A binder for the PIN-family toxin component of a Lautropia toxin-antitoxin system faces a mixed surface, where aromatic and aliphatic side chains lie close to arginines. The chemical problem is to shield nonpolar groups from water while accommodating the neighboring charges. The starting design is a helical minibinder of 80 residues. All structures and effects on binding described here are computed, and none has been tested experimentally.

Target sequence: MKLLLDTQVMKAWLTGATDRLSAETIALLQDPQNERYYSTASIWELSLKEGMGASNVKLNPHQVVTELKEQGFIELSLRAATLWRAFRLSSRIQRDPFDRLLLAQAQQKGLKLLTVDPQMLQHELPEVLAA

Starting binder sequence: NEDEEFIEKMKKELKKYAKGDPELLMILMFYRIVKFAIMQEKKKEKSEKRKEEIKEWKKVAKKLEKIIEEEFGVKVENKY

Here is the predicted structure of the unmutated complex.
């Protein structure tokens, strides 16, 4: 499988709060046959939310990138085509711009987006997995 | 540094323009994401692929500027 972490799953994995993740998700992320991805959109979301005081766990974006790369995660850079797809997604699916970018990246690259977001999960999209 | 200054300016603009209008907030967030992406691409080593990517980002930025100005009556600053 080719797995893309949403921002919340990424944070839970890096901070060791894996009790917020299902046993199935932990097994998927530990399976060496799976490719594990993170998006620069999630890194930017961390940078914005850190400055807005929204998170109860503070993560340095540079340290996050370093740690993910050391664990063998593959970085997905934002592309202009991705933004265009994300802009055109139905607002019924998701209004959050970062979540729309992550979904668009998963669709364009054939990835499975791991998320805990009920708004994203309720639509039963084939590219979305419950974390 | 430049990334921190850009992010802080973006936060101020989002608070200023997006009071009580979630559609405007969404479009402004996309517009600022595009501007940030252009800035990051310009910091990387030059290549034909990167030049083309910046060109495509600029096309998206212009379309979003038009929507923001024409549909919402908001003039966006060109500085990041």
């Amino acid at each position: 499988m080719k797995l893309l972490l949403d921002t919340q799953v990424m944070k839970a994995w890096l901070t060791g709060a894996t009790d917020r993740l299902s046993a199935e998700t932990i097994a998927l992320l530990q399976d060496p046959q799976n490719e594990r991805y993170y998006s620069t959109a999630s890194i930017w979301e961390l940078s914005l939310k850190e400055g807005m005081g929204a998170s109860n766990v503070k993560l340095n974006p540079h340290q996050v990138v370093t740690e993910l790369k050391e664990q063998g995660f593959i970085e997905l850079s934002l592309r202009a085509a991705t933004l265009w797809r994300a802009f055109r997604l139905s607002s019924r699916i998701q209004r959050d711009p970062f979540d729309r970018l992550l979904l668009a990246q998963a669709q364009q690259k054939g990835l499975k987006l791991l998320t805990v977001d009920p708004q994203m999960l309720q639509h039963e999209l084939p590219e979305v997995l419950a974390a | 540094n430049e990334d921190e200054e850009f992010i802080e300016k973006m936060k101020k603009e989002l608070k200023k323009y997006a009071k009580g209008d979630p559609e405007l907030l969404m479009i402004l967030m996309f517009y600022r994401i595009v501007k940030f992406a252009i800035m990051q691409e310009k910091k990387k080593e030059k290549s034909e692929k990167r030049k083309e990517e910046i060109k495509e980002w600029k096309k998206v930025a212009k379309k979003l500027e038009k929507i923001i100005e024409e549909e919402f009556g908001v003039k966006v600053e060109n500085k990041y």

The first candidate, I33P in binder helix 2, is a predicted regression from the running best, which is initially the starting design. Neither sequence yields a reliable model of the complex, so contacts cannot explain the result. Proline lacks a backbone NH and may disrupt the helix.

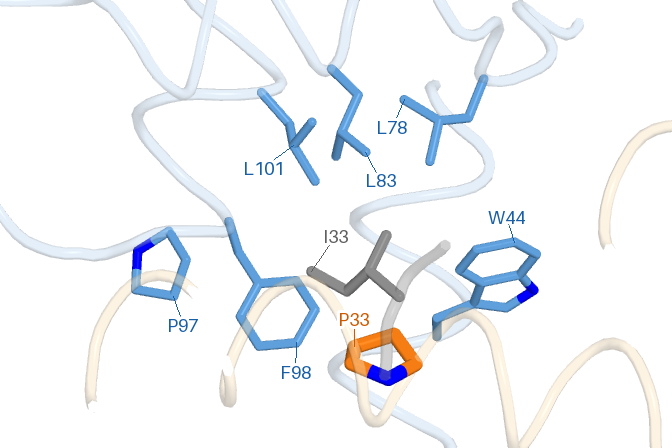
I33P near target W44, L83, F98 and L101, with the old side chain in gray, the new one in orange and target residues in blue. Each close-up shows one of several predicted models, with close polar atoms joined by dashes; the text goes by what most predictions agree on, which may be fewer bonds.

Modeling of M26L, also in helix 2, places it below the running best. Leucine retains methionine's nonpolar character but is branched and less flexible. The binder's position on the target remains uncertain, leaving the cause unresolved.

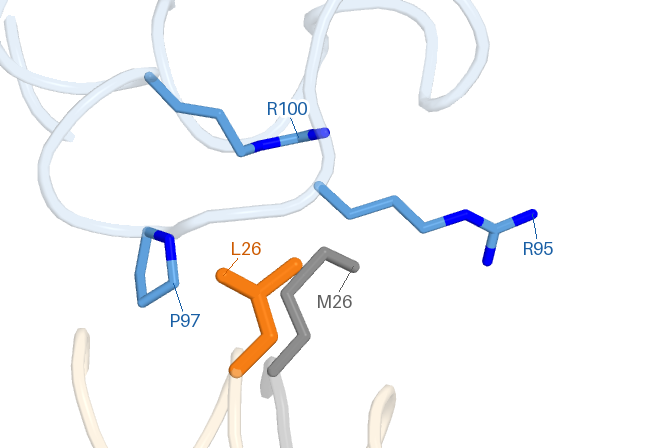
M26L near target R95, P97 and R100.

Grafting I7V onto the running best leaves its predicted grip on the target about the same. This change shortens a helix 1 side chain by one carbon, and a defined binding mode is still lacking. The starting design is retained.

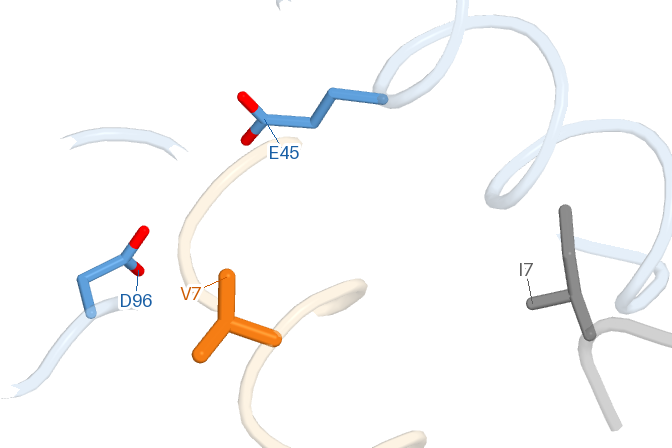
I7V near target E45 and D96, with the old binder superimposed on the new pose.

Predicted affinity following M29K and W57Y increases greatly, and both changes are carried forward. A well-defined complex now emerges. Binder K29, in helix 2, rests against target P97. Binder Y57, in helix 3, lies against target R79, A80 and L83 and hydrogen-bonds to the backbone of target L78. This candidate alone cannot show which change is responsible.

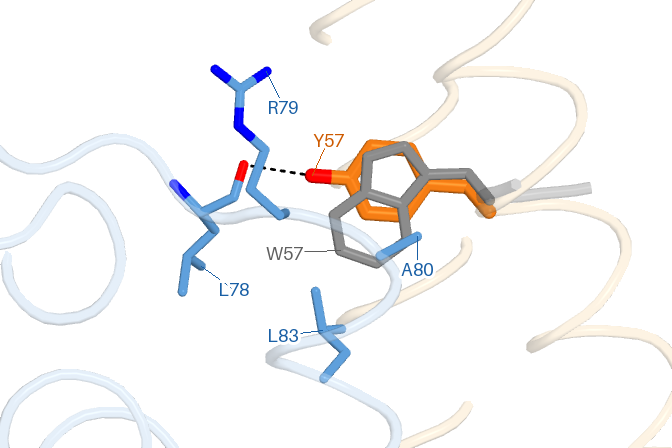
W57Y beside target L78, R79, A80 and L83.

The candidate with E23L and E53R is a large predicted regression. In the running best, binder E23 (helix 2) forms a salt bridge with target R95, while binder E53 (helix 3) contacts target R79 and hydrogen-bonds to the backbone of target A80. After the changes, the complex is no longer well defined. Removing one acid and reversing the charge of another, both beside target arginines, plausibly weakens electrostatic complementarity.

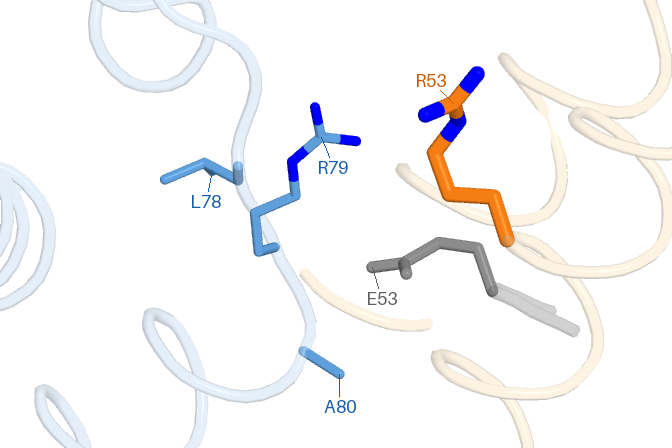
E53R beside target L78, R79 and A80.

Modeling of E23Q with Y57F places it about level with the running best, which is kept. Binder Q23 loses the salt bridge to target R95. Binder F57 gives up the backbone hydrogen bond but still covers target R79, A80 and L83. Neither polar interaction appears essential, although new contact between binder I7 and target L48 may compensate.

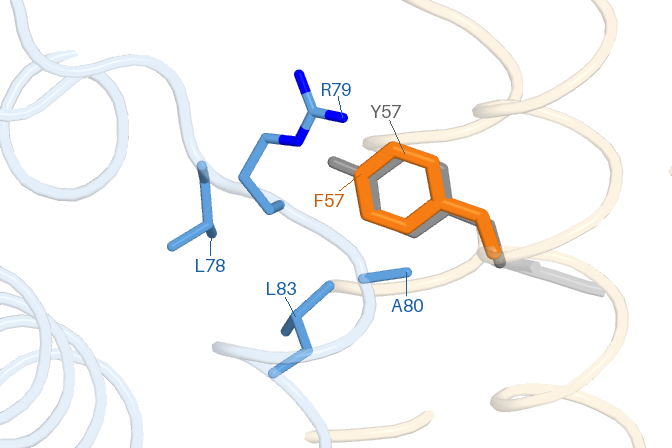
Y57F beside target L78, R79, A80 and L83.

Introducing F36N and A37I in helix 2 greatly loosens the binder's predicted grip. Binder F36 originally covers target W44 and L48, and binder A37 sits against target W44. The candidate has no reliable docked position. Asparagine offers little nonpolar surface and isoleucine needs more room than alanine, so either could be at fault.

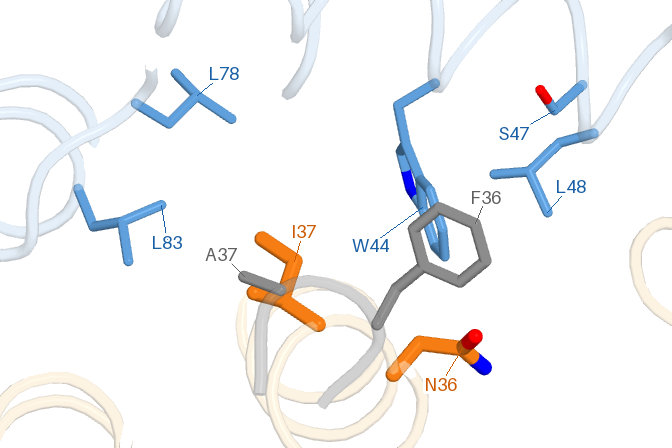
F36N and A37I beside target W44, S47, L48, L78 and L83.

Computed affinity following I27L in helix 2 decreases. Both isomers touch target F87, but with leucine, binder M26 loses target F87 and R100, and binder F30 also loses target R100. Helix 3 gains contact with target A80 and L83. Moving the side-chain branch may shift how helix 2 sits.

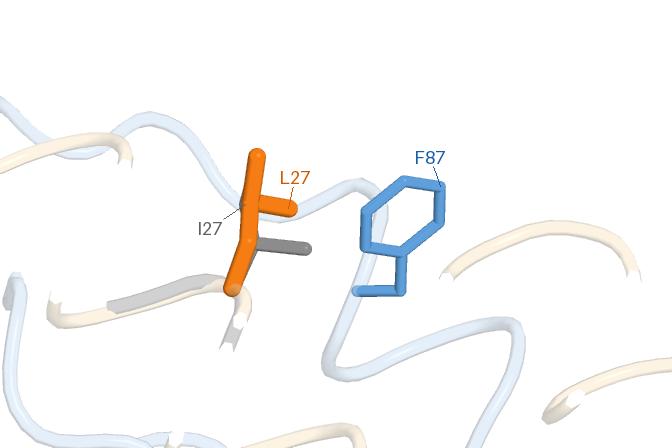
I27L beside target F87.

The Y57W candidate is a predicted improvement and becomes the running best. The larger indole ring forgoes tyrosine's hydrogen bond but spans target W44, L78, R79, A80 and L83, suggesting that broad coverage matters more here. Restoring tryptophan also leaves M29K as the only difference from the start, which isolates it as a large predicted gain. The contact of binder K29 with target P97 does not by itself explain that gain.

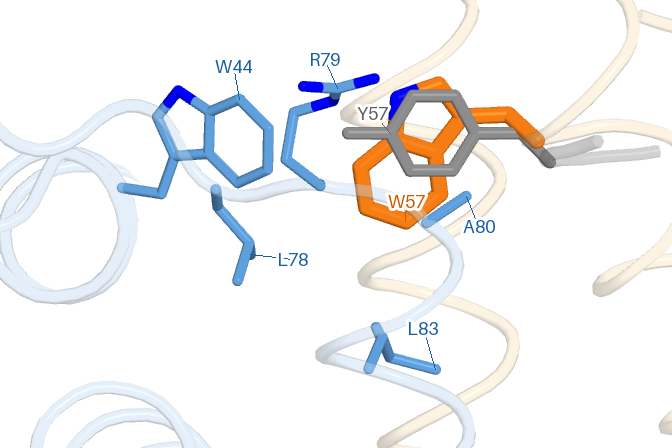
Y57W beside target W44, L78, R79, A80 and L83.

Modeling of V34Y with I67V places it far below the running best. In helix 2, binder Y34 touches target L83 as valine does, while binder F30 loses target L101. In helix 3, binder I67 lies against target F87, whereas valine only grazes target W84 and F87. Crowding at one position and insufficient reach at the other are both plausible.

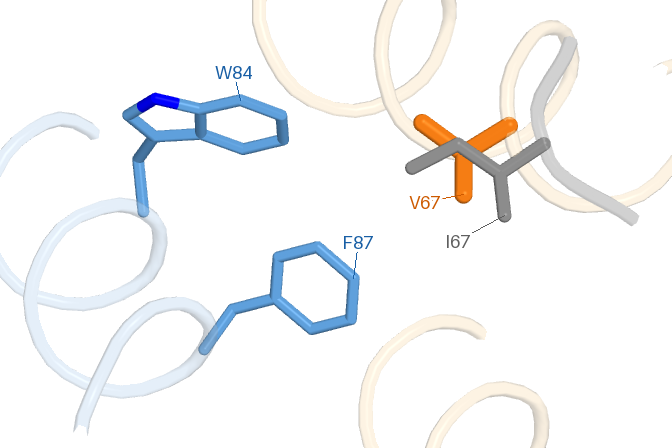
I67V beside target W84 and F87.

Grafting L14F and L64W onto the running best sharply weakens its modeled grip. The helix 1 contact between binder L14 and target M52 disappears. In helix 3, binder W64 still meets target F87, but binder V60 loses target W84 and binder I67 loses target F87. The indole may push its neighbors away, although its effect cannot be separated from that of L14F.

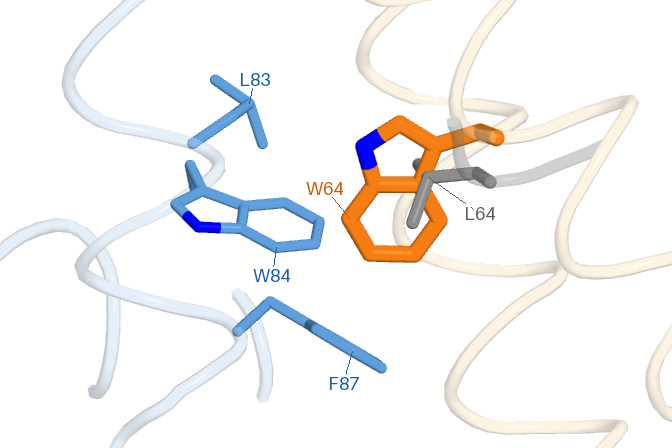
L64W beside target L83, W84 and F87.

Predicted affinity following A37F decreases steeply. The phenyl ring keeps alanine's contact with target W44 and also reaches target L78. However, binder I33 loses target L83 and L101, and binder V60 loses target A80. Together with the candidate containing A37I, this suggests that binder position 37 has little spare room and that bulk there displaces more useful packing.

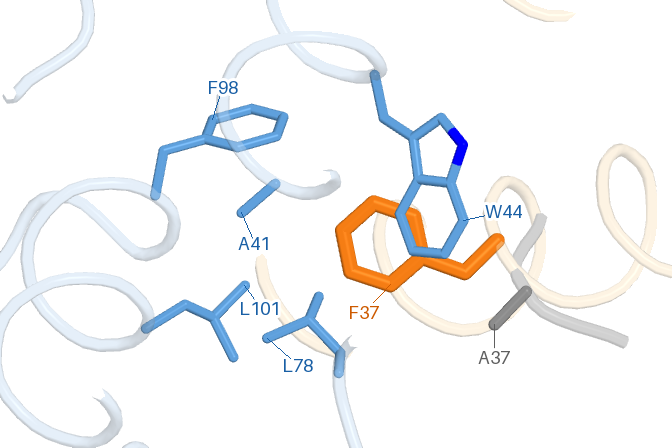
A37F beside target A41, W44, L78, F98 and L101.

The candidate with F30Y and E56R is a large computed regression. Binder F30, in helix 2, nestles among target L83, A86, F87, P97, R100 and L101. Tyrosine hydrogen-bonds to target R100 but loses target A86 and L101, so its hydroxyl may suit this pocket poorly. Binder position 56, in helix 3, only brushes target A80 before and after. Binder K44 also approaches target R79, and that repulsion may contribute.

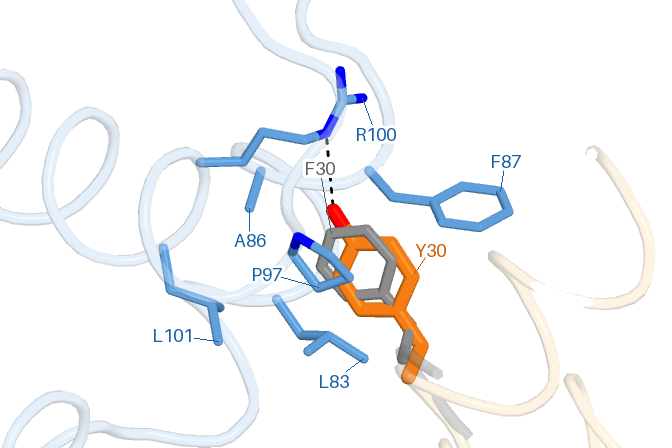
F30Y beside target L83, A86, F87, P97, R100 and L101.

Modeling of W57F places it below the running best. Phenylalanine retains target R79, A80 and L83 but no longer reaches target W44 or L78. The smaller ring probably covers too little of this patch, consistent with the predicted advantage of tryptophan over tyrosine.

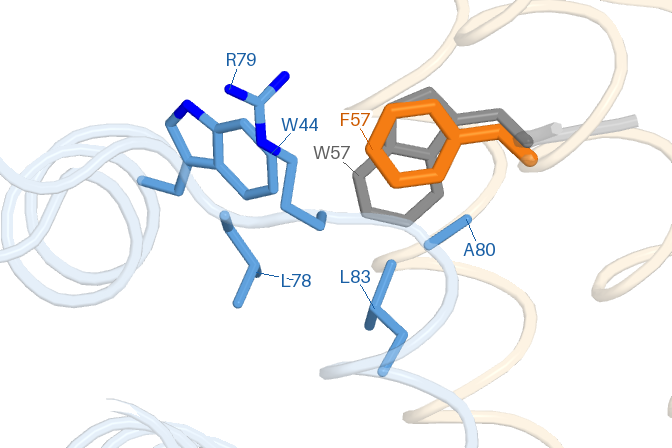
W57F beside target W44, L78, R79, A80 and L83.

Introducing K29P and K63Q greatly loosens the predicted grip. Binder position 29 still touches target P97, and binder position 63, in helix 3, still touches target W84. Elsewhere, binder I33 and W57 lose target L83, and binder L64 loses target F87. Proline may distort helix 2, and it replaces a lysine already favored over methionine, but K63Q could share responsibility.

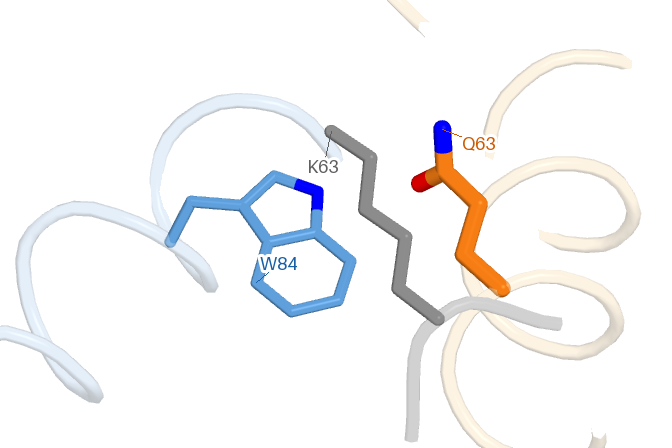
K63Q beside target W84.

Modeled affinity following F6V and I33F decreases sharply. In the running best, binder F6 (helix 1) contacts target L48, and binder I33 fits among target W44, L83, F98 and L101. With both changed, no dependable complex is obtained. A rigid ring may overfill the space at position 33, while valine may offer too little surface at position 6.

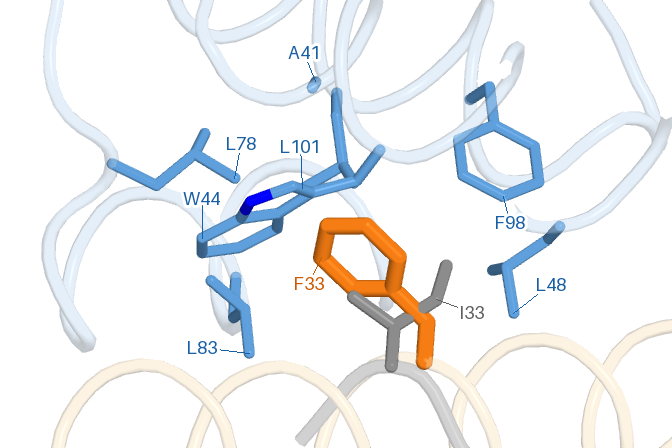
I33F near target W44, L48, L83, F98 and L101.

I27L, now tested with binder W57 present, is again a predicted regression. Contact with target F87 persists, but binder I33 loses target L83 and binder V60 moves from target A80 to L83. New hydrogen bonds from binder R32 and E53 to the target backbone apparently do not compensate. The lost contacts differ between the two backgrounds, so no single one accounts for both results.

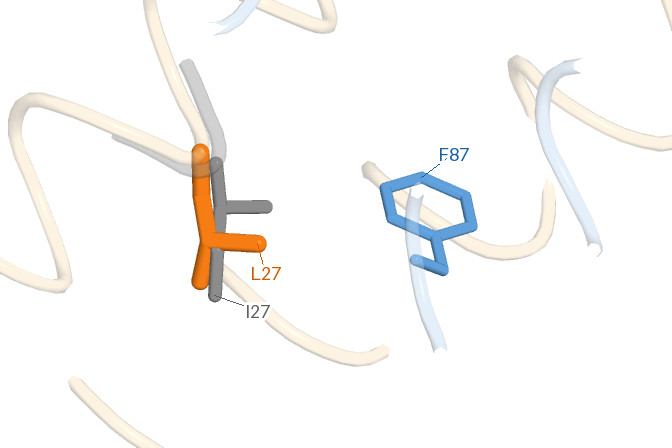
I27L beside target F87.

Modeling of I27T places it above the running best, and the change is carried forward. Threonine keeps the contact with target F87. Elsewhere in helix 2, binder P22 gains target R95, binder M26 gains target R100, and binder I33 gains target P97. Threonine is smaller than isoleucine and, unlike leucine, shares its branching next to the backbone, which may let the helix settle closer.

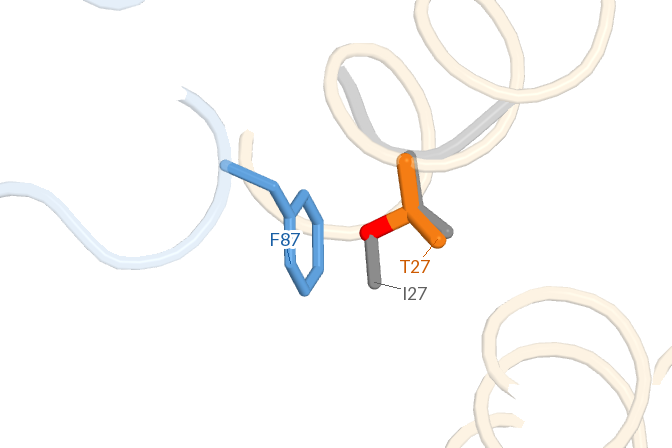
I27T beside target F87.

Grafting W57L onto the running best loosens its expected grip, and tryptophan stays. In this background, binder W57 covers target L78, R79, A80 and L83, whereas leucine reaches only target A80. Binder F30 and I33 also lose target L83. Nonpolar character alone appears insufficient without a broad ring.

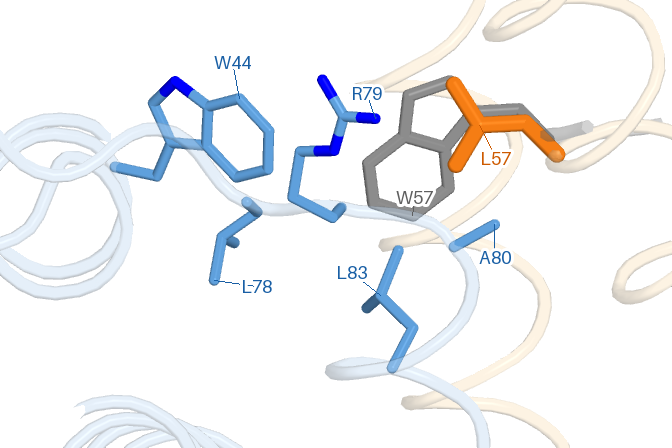
W57L beside target W44, L78, R79, A80 and L83.

The best design overall differs from the start by I27T and M29K. It has a confidently modeled interface and is predicted to bind far better than the starting design.

Final binder sequence: NEDEEFIEKMKKELKKYAKGDPELLMTLKFYRIVKFAIMQEKKKEKSEKRKEEIKEWKKVAKKLEKIIEEEFGVKVENKY

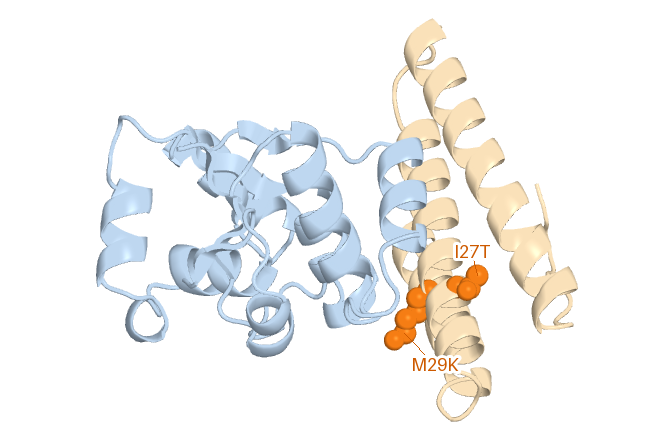
The final complex, with the target in pale blue, the binder in pale orange and the side chains that differ from the start as orange spheres.

For this target, the predictions favor a closely fitted nonpolar face on binder helices 2 and 3. At its center, binder F30 occupies the pocket around target A86, F87 and L101, and binder I33 lies between target W44, L83 and F98. Binder F36 and a small residue at position 37 cover target W44. A large aromatic at binder position 57 spans target L78, R79, A80 and L83, with tryptophan preferred. Aliphatic binder residues V60, L64 and I67 line target W84 and F87.

Around this core, the models prefer lysine to methionine at binder position 29, beside target P97, and small, branched threonine at binder position 27, beside target F87. Binder E23 and E53 pair with target R95 and R79, although the former salt bridge appears dispensable.

The predictions argue against leucine at binder position 27, bulk at position 37, smaller side chains at position 57 and proline within helix 2. Evidence from paired changes is less certain, but it also discourages larger residues at binder positions 30, 33, 34 and 64, smaller ones at 6, 36 and 67, and positive charge facing target R79. Throughout, added hydrogen bonds appear to count for less than intact nonpolar packing.